# Minibinder variants at a strand and loop surface of methionine-tRNA ligase

An aspartate stood out at the binding site, lying on a strand among hydrophobic side chains and pairing with both a lysine and an arginine of the starting binder. The target was bacterial methionine-tRNA ligase, possibly a single domain of it, and the binder was a 74-residue miniprotein. All structures and binding effects described here were predicted by computation, and none was measured.

Target sequence: MVTFDDFKKLDIRIGTVVSAEKVQGTDKLLALKVDFLTETRQIVAGIAETYQPEYLIGKAIPVLMNLEPRKIRGIESHGMILAVDVHGKATLLHPDRAVPSGSIVR

Starting binder sequence: GIEISIEPEAIFVIVVVKKPDKSPEEYAKELLPKAKEIISKYVDLSKYDIIVKLFPGKGGKLVILYRFLKKENQ

Predicted starting complex, target first:
């Protein structure tokens, strides 16, 4: 069981994708720059098989902000995109209506 | 390329410059009037502040974000 206090420890925010590029030497990874109004973060995500980089520019996405930073193929990743797993492939989630960058998800 | 949102809570223009031959700041200043022209078709610009952010991209690309934020005091 996860308590409400445990859930409250998660910092989940909506960011806007401002840059997306394939990670060299991989078929599955994109390096994203995501704007949260008060900061911008690099996030590495395994969504390249489903999404072209150009499509992602301007999209609003939910990000777990306080995940421990990771290096993936030598690239720093500071957060994790929350997505739907559909048969082993990630499908993105978007706010139902436009929201400000940096909006809190709870 | 260019990406635009005119939704009330998320008004922005994103411009991607593939082969910039000027500084990021020069491009941001040069392209600001076009971003304003685009958004002005949908809102009264006098009610908005504009925040400009610059992201140097891989491969020499430049990404410019023009975010339009409604002024708190009308």
């Amino acid at each position: 069981m996860v308590t409400f206090d445990d859930f409250k420890k998660l910092d989940i925010r909506i960011g806007t994708v401002v840059s997306a590029e394939k990670v060299q030497g991989t078929d599955k990874l994109l390096a994203l720059k995501v704007d949260f109004l008060t900061e911008t973060r690099q996030i590495v995500a395994g969504i390249a098989e489903t999404y072209q980089p150009e499509y992602l520019i301007g999209k609003a996405i939910p990000v777990l902000m306080n995940l421990e930073p990771r290096k993936i193929r030598g690239i720093e990743s500071h957060g994790m995109i929350l997505a739907v797993d559909v048969h082993g492939k990630a499908t993105l989630l978007h706010p139902d209506r436009a929201v400000p960058s940096g909006s809190i998800v709870r | 390329g260019i990406e635009i949102s005119i939704e009330p809570e998320a008004i922005f223009v994103i411009v991607v410059v593939k082969k910039p031959d000027k500084s990021p700041e020069e491009y941001a200043k040069e392209l600001l009037p076009k971003a304003k022209e685009i958004i002005s078709k949908y809102v009264d610009l006098s009610k908005y502040d504009i925040i400009v952010k610059l992201f140097p991209g891989k491969g020499g690309k430049l990404v410019i974000l023009y975010r339009f934020l409604k002024k708190e005091n009308q």

The starting binder presented four strands to the target. Its Lys53 and Arg67 formed the salt bridges with that aspartate, Asp35, while its Phe12, Ile14 and Phe55 supplied nonpolar contacts. Each round modified the current lead, the best design up to that point, and was compared with it.

## The third strand and the loop after the first strand

In round 1, the binder mutation Ile51→Thr gave a poorer predicted binder. Ile51, on the third strand, had only grazed target Leu37, yet the variant could not be placed reliably on the target. So slight a contact did not explain the loss, although the larger, nonpolar isoleucine may have supported the binder's own fold.

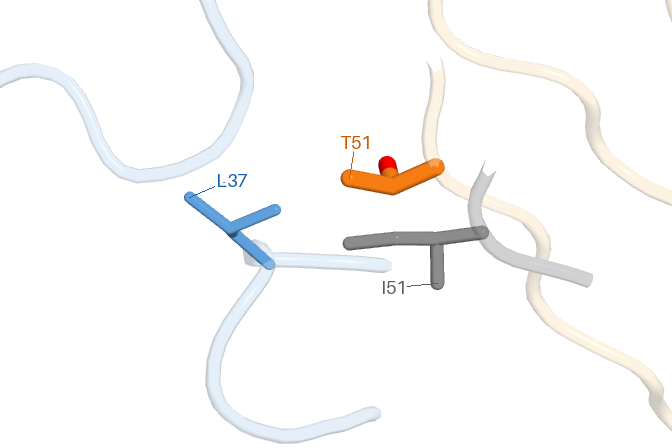
Ile51→Thr is shown near target Leu37, with the old side chain in gray, the new one in orange and the target in blue. Here and below, any dashes link polar atoms that lie close in one sampled model; only those that persist from model to model count as bonds in the text.

The Glu9→Leu variant of round 2 was also expected to be a weaker binder than the starting design. Glu9 had rested against target Val99 and Pro100 from the loop after the first strand. Leucine might seem a natural partner for these nonpolar residues, but no dependable binding mode emerged, and the starting design remained the current lead.

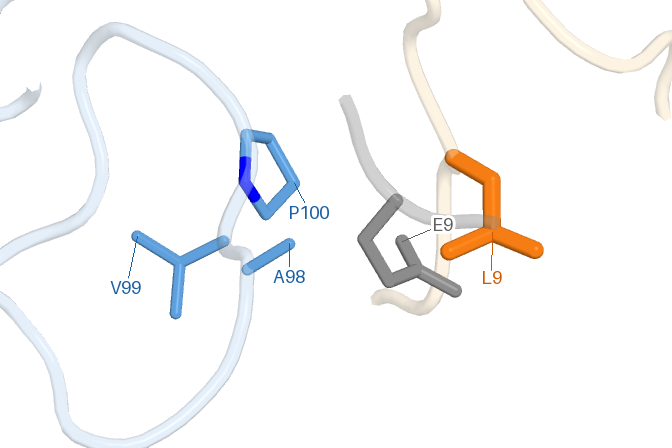
Glu9→Leu is overlaid on the earlier design's pose, beside target Ala98, Val99 and Pro100.

## The fourth strand

Round 3 introduced Val63→Tyr and produced a far better predicted binder. Valine, on the fourth strand, had scarcely reached target Val18, whereas tyrosine lay across Val18, Ser19 and Glu21 and hydrogen bonded to Glu21. Elsewhere, binder Lys53, Phe55 and Leu65 gained packing against target Asp35, Lys33 and Val18, respectively. A long aromatic side chain with a polar tip appeared to suit this partly nonpolar, partly charged stretch. The variant became the current lead.

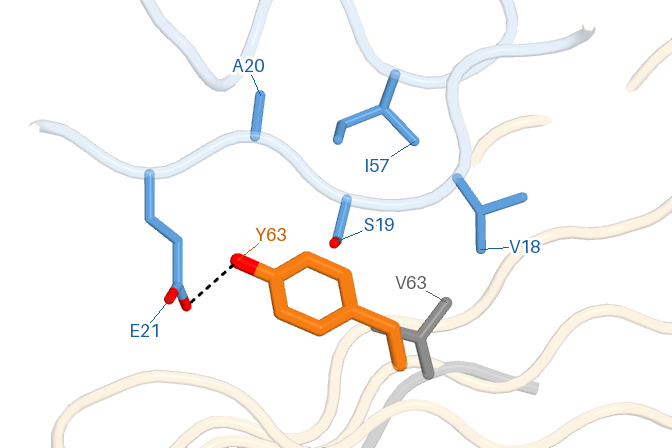
Val63→Tyr is shown with target Val18, Ser19, Ala20, Glu21 and Ile57.

## The second strand and the loop before it

With Ala10→Pro, in round 4, the design was expected to be a much weaker binder. Ala10 had made only glancing contact with target Ala98 and Val99, and the proline variant had no well-defined position on the target. Proline restricts the backbone and removes an amide hydrogen, so it may have distorted the loop.

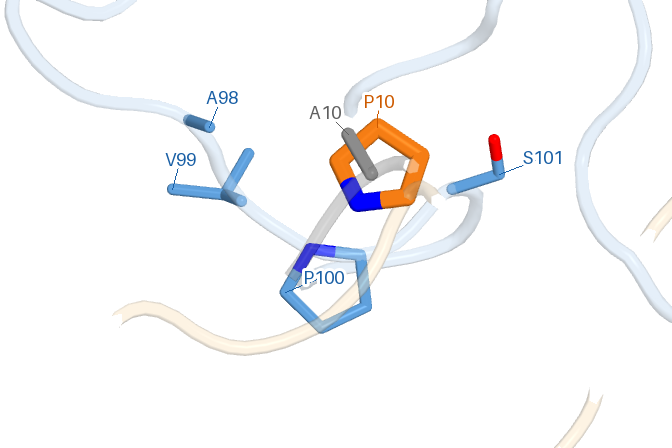
Ala10→Pro is shown beside target Ala98, Val99, Pro100 and Ser101.

Glu9→Met yielded a far poorer predicted binder in round 5. The glutamate's packing against target Val99 and Pro100 gave way to an uncertain complex, as it had with leucine. The two results suggested that this loop position disfavored bulky hydrophobic side chains, despite its nonpolar neighbors on the target.

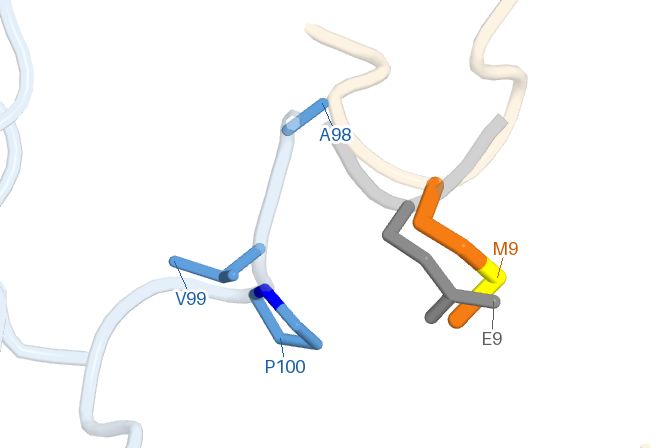
Glu9→Met appears with target Ala98, Val99 and Pro100.

Round 6 tested Phe12→Met, which was a poorer predicted binder than the current lead. On the second strand, phenylalanine had covered target Thr16 and Gly58, but methionine reached only Thr16. Binder Lys53 lost its packing against Asp35 and its hydrogen bond to the Leu37 backbone, and binder Glu9 lost contact with Val99. New contacts, from binder Lys61 to target Glu21 and from Tyr63 to target Ala20 and Ile57, did not compensate. A flat ring probably fitted better over the surface left open by glycine.

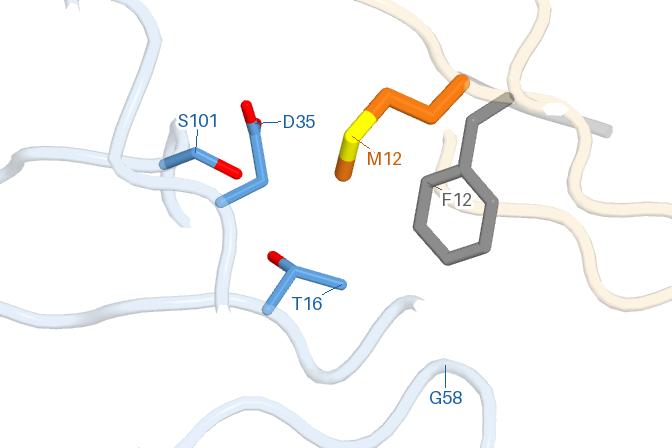
Phe12→Met is shown among target Thr16, Asp35, Gly58 and Ser101.

## Across the face of the sheet

Phe55→His, the mutation in round 7, was expected to make a much weaker binder. From the third strand, Phe55 had nestled against target Val18, Lys33 and Thr40, whereas the histidine variant found no reliable placement. The smaller, more polar ring was probably a poor match for the valine and the nonpolar parts of the lysine and threonine.

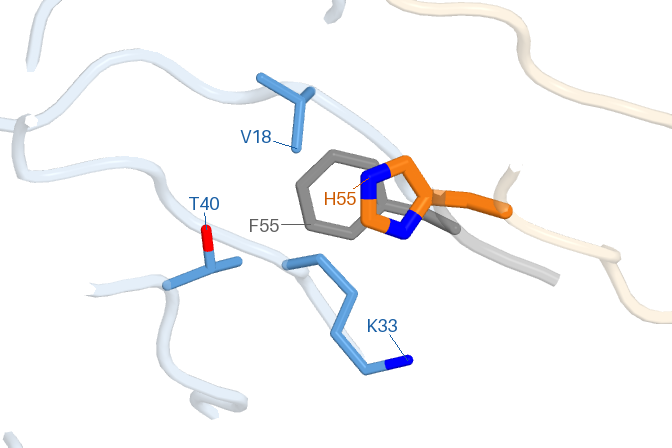
Phe55→His is shown with target Val18, Lys33 and Thr40.

In round 8, Glu3→Asp left predicted binding essentially unchanged. Both side chains touched target Ile57 from the first strand, which suggested that the extra length of glutamate was unnecessary. The mutation was not carried forward.

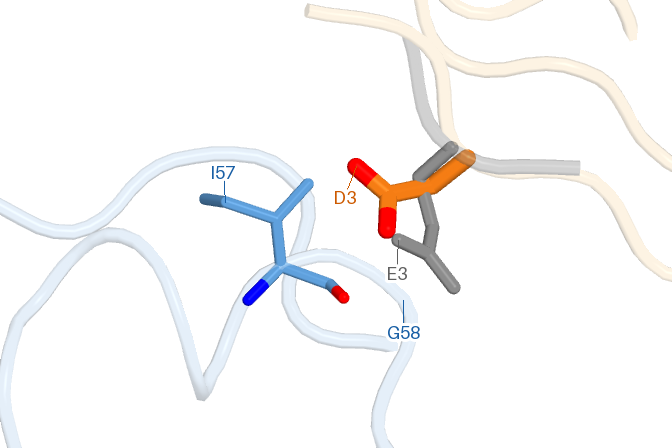
Glu3→Asp appears next to target Ile57 and Gly58.

Round 9 tried Phe55→Glu and gave a far poorer predicted binder. The ring that had contacted target Val18, Lys33 and Thr40 was gone, and the complex could not be modelled with confidence. Glutamate could in principle pair with Lys33, but that possibility apparently did not make up for the lost nonpolar surface.

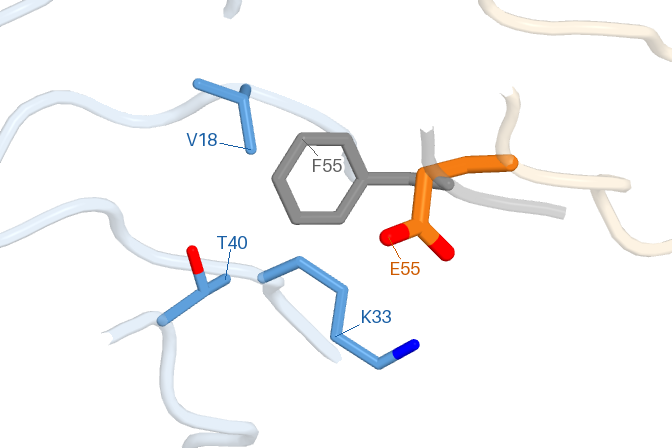
Phe55→Glu is drawn with target Val18, Lys33 and Thr40.

After Arg67→Leu in round 10, the design was expected to be a much weaker binder. Arg67, on the fourth strand, had formed a salt bridge with target Asp35 and hydrogen bonds with Thr16 and Ser101. Leucine can make none of these polar interactions, which was a likely reason that the variant lacked a convincing binding mode.

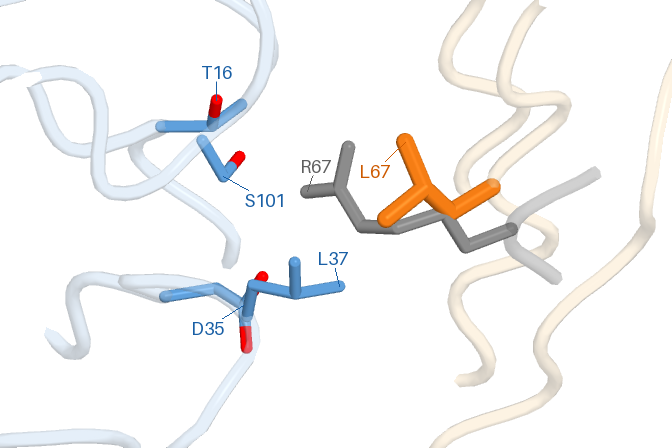
Arg67→Leu is shown with target Thr16, Asp35, Leu37 and Ser101.

## The third strand and the loop after it

Gly59→Ser made a better predicted binder in round 11. The loop glycine had kept no consistent contact with the target, while serine hydrogen bonded to target Glu21 through both its backbone and its side chain. Binder Tyr63 gained contact with target Ile57, although binder Lys58 no longer packed against Glu21. The small hydroxyl donor seemed well placed to meet the carboxylate, and Ser59 joined Tyr63 in the current lead.

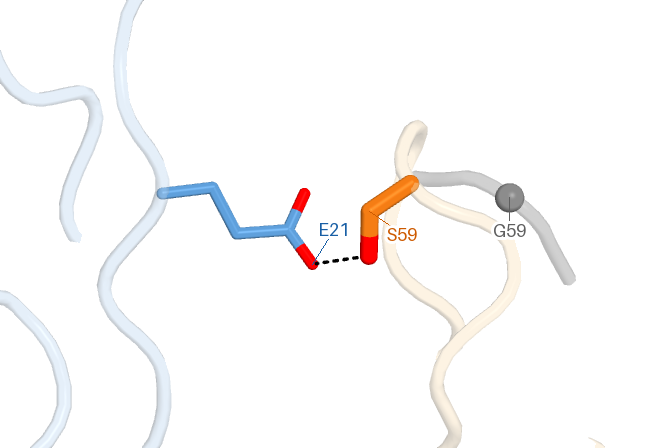
Gly59→Ser is shown beside target Glu21.

In round 12, Phe55→Met resulted in a far poorer predicted binder. Methionine kept the contact with target Val18 but not those with Lys33 and Thr40. Binder Lys53 gained a hydrogen bond to Thr40 but stopped packing against Asp35, Tyr63 lost target Val18, and Arg67 lost its hydrogen bond to target Thr16. Taken with histidine and glutamate, this result implied that the position needed the breadth of the phenyl ring as well as its nonpolar character.

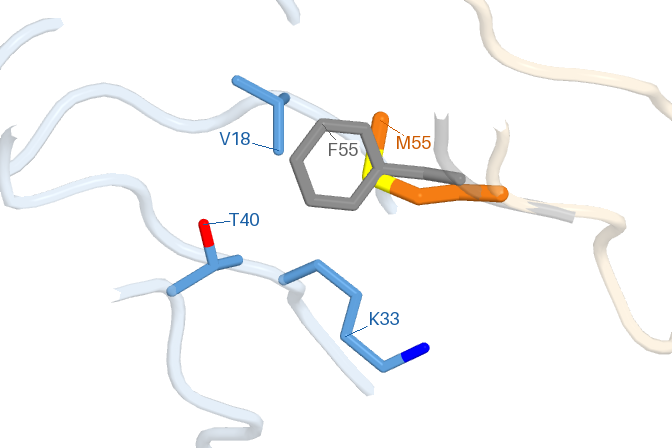
Phe55→Met appears with target Val18, Lys33 and Thr40.

## The sheet and its flanking loops

Round 13 combined Glu3→Thr with Ala10→Leu, and the result was expected to be a stronger binder. Thr3 preserved the first strand's contact with target Ile57. In the loop, Leu10 settled against target Ala98, where alanine had merely brushed Ala98 and Val99. Binder Arg67 lost its hydrogen bond to target Thr16. Fuller loop packing or threonine's preference for strands could have helped, but neither mutation was tested alone, so the gain could not be assigned. Both entered the current lead.

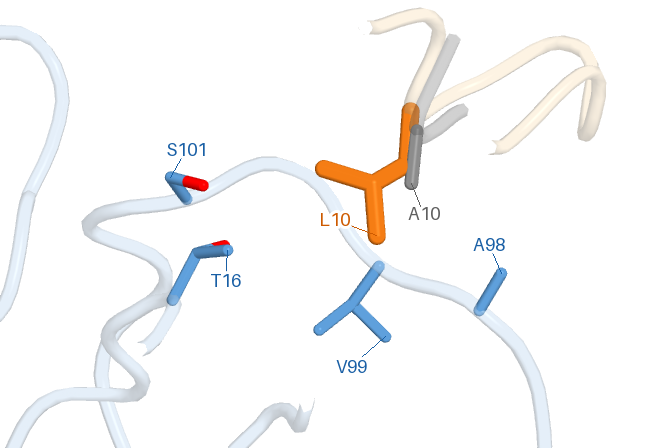
Ala10→Leu is shown with target Thr16, Ala98, Val99 and Ser101.

The pair Phe12→Leu and Tyr63→Val gave a far poorer predicted binder in round 14. Phe12 had covered target Thr16 and Gly58. Tyr63 had contacted target Val18, Ser19, Glu21 and Ile57, with hydrogen bonds to Glu21 and the Ala20 backbone. Without these rings, the binder had no trustworthy placement. Earlier rounds suggested that both mutations contributed, although their shares could not be separated here.

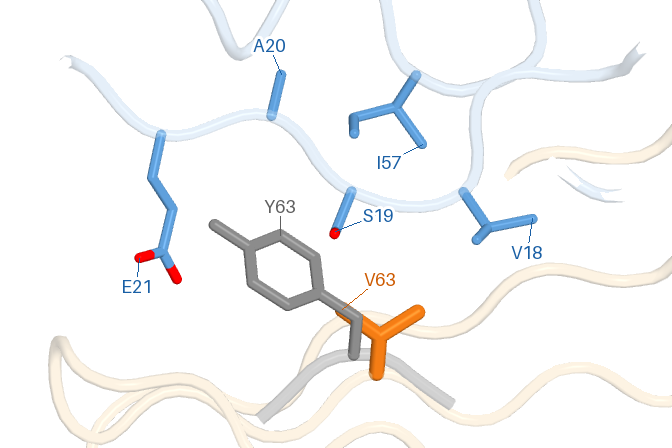
Tyr63→Val is drawn with target Val18, Ser19, Ala20, Glu21 and Ile57.

The Gly57→Lys variant of round 15 was expected to be a weaker binder. Glycine, on the third strand, had hardly touched target Glu21. Lysine lay against that residue and hydrogen bonded to Ser19, but it also brought a positive charge close to target Lys33. The backbone hydrogen bonds from binder Lys58 and Ser59 to Glu21 disappeared, as did the contact of Tyr63 with Val18. Repulsion and a disturbed loop probably outweighed the new contacts, and Gly57 was retained.

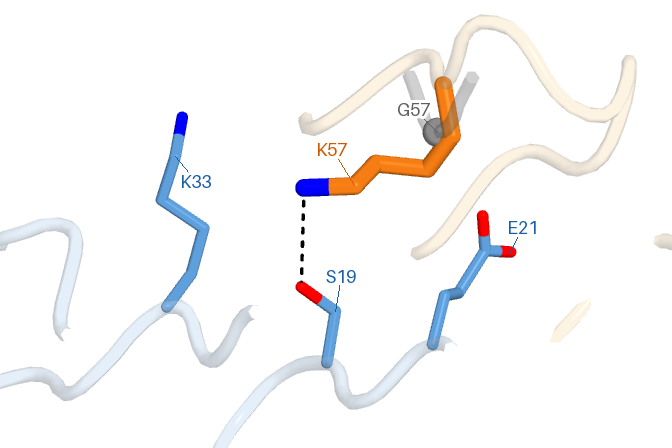
Gly57→Lys is shown near target Ser19, Glu21 and Lys33.

In round 16, Glu9→Gly gave neither a better nor a poorer predicted binder. The packing against target Val99 and Pro100 shrank to a faint contact with Pro100. The glutamate side chain therefore seemed to contribute little, and the earlier losses with leucine and methionine more likely reflected what was added than what was removed. The current lead kept Glu9.

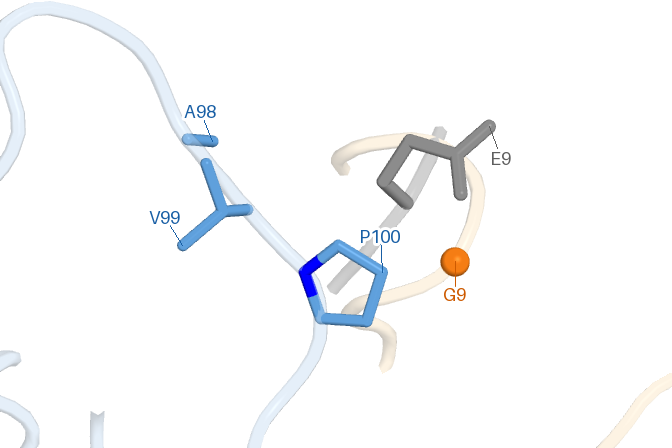
Glu9→Gly appears beside target Ala98, Val99 and Pro100.

## The interface as a whole

The best design was that of round 13, which carried Glu3→Thr, Ala10→Leu, Gly59→Ser and Val63→Tyr. It was a far better predicted binder than the starting design, and its interface was modelled with confidence.

Final binder sequence: GITISIEPELIFVIVVVKKPDKSPEEYAKELLPKAKEIISKYVDLSKYDIIVKLFPGKSGKLYILYRFLKKENQ

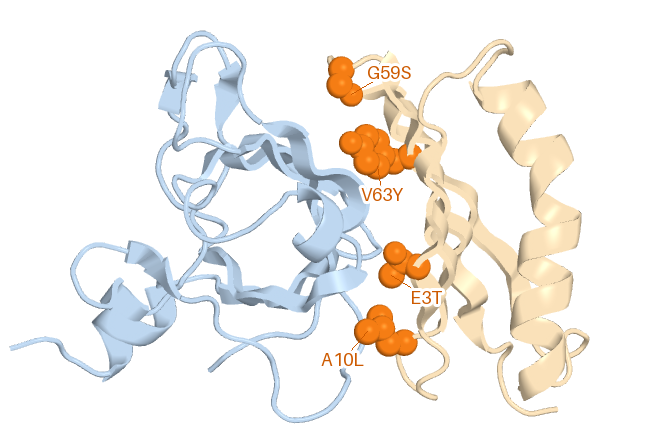
The whole final complex is shown with the target in pale blue, the binder in pale orange and the side chains that differ from the start as orange spheres.

The predictions favored a binder sheet bearing aromatic side chains: Phe12 over target Thr16 and Gly58, Phe55 against Val18, Lys33 and Thr40, and Tyr63 along the strand from Val18 to Glu21. They also favored polar partners for the target's acidic residues. Asp35 paired with binder Arg67 and with Lys53, which was never varied, while Glu21 accepted hydrogen bonds from Tyr63, Ser59 and the loop backbone. Binder position 3 tolerated shorter polar side chains, and Thr3 and Leu10 were favored as a pair.

The predictions disfavored replacing the binder's aromatic residues with smaller or more flexible ones, or exchanging Arg67 for a nonpolar side chain. They also weighed against bulky hydrophobic residues at position 9, proline at 10, threonine at 51, and a lysine at 57, close to the positive charge of target Lys33.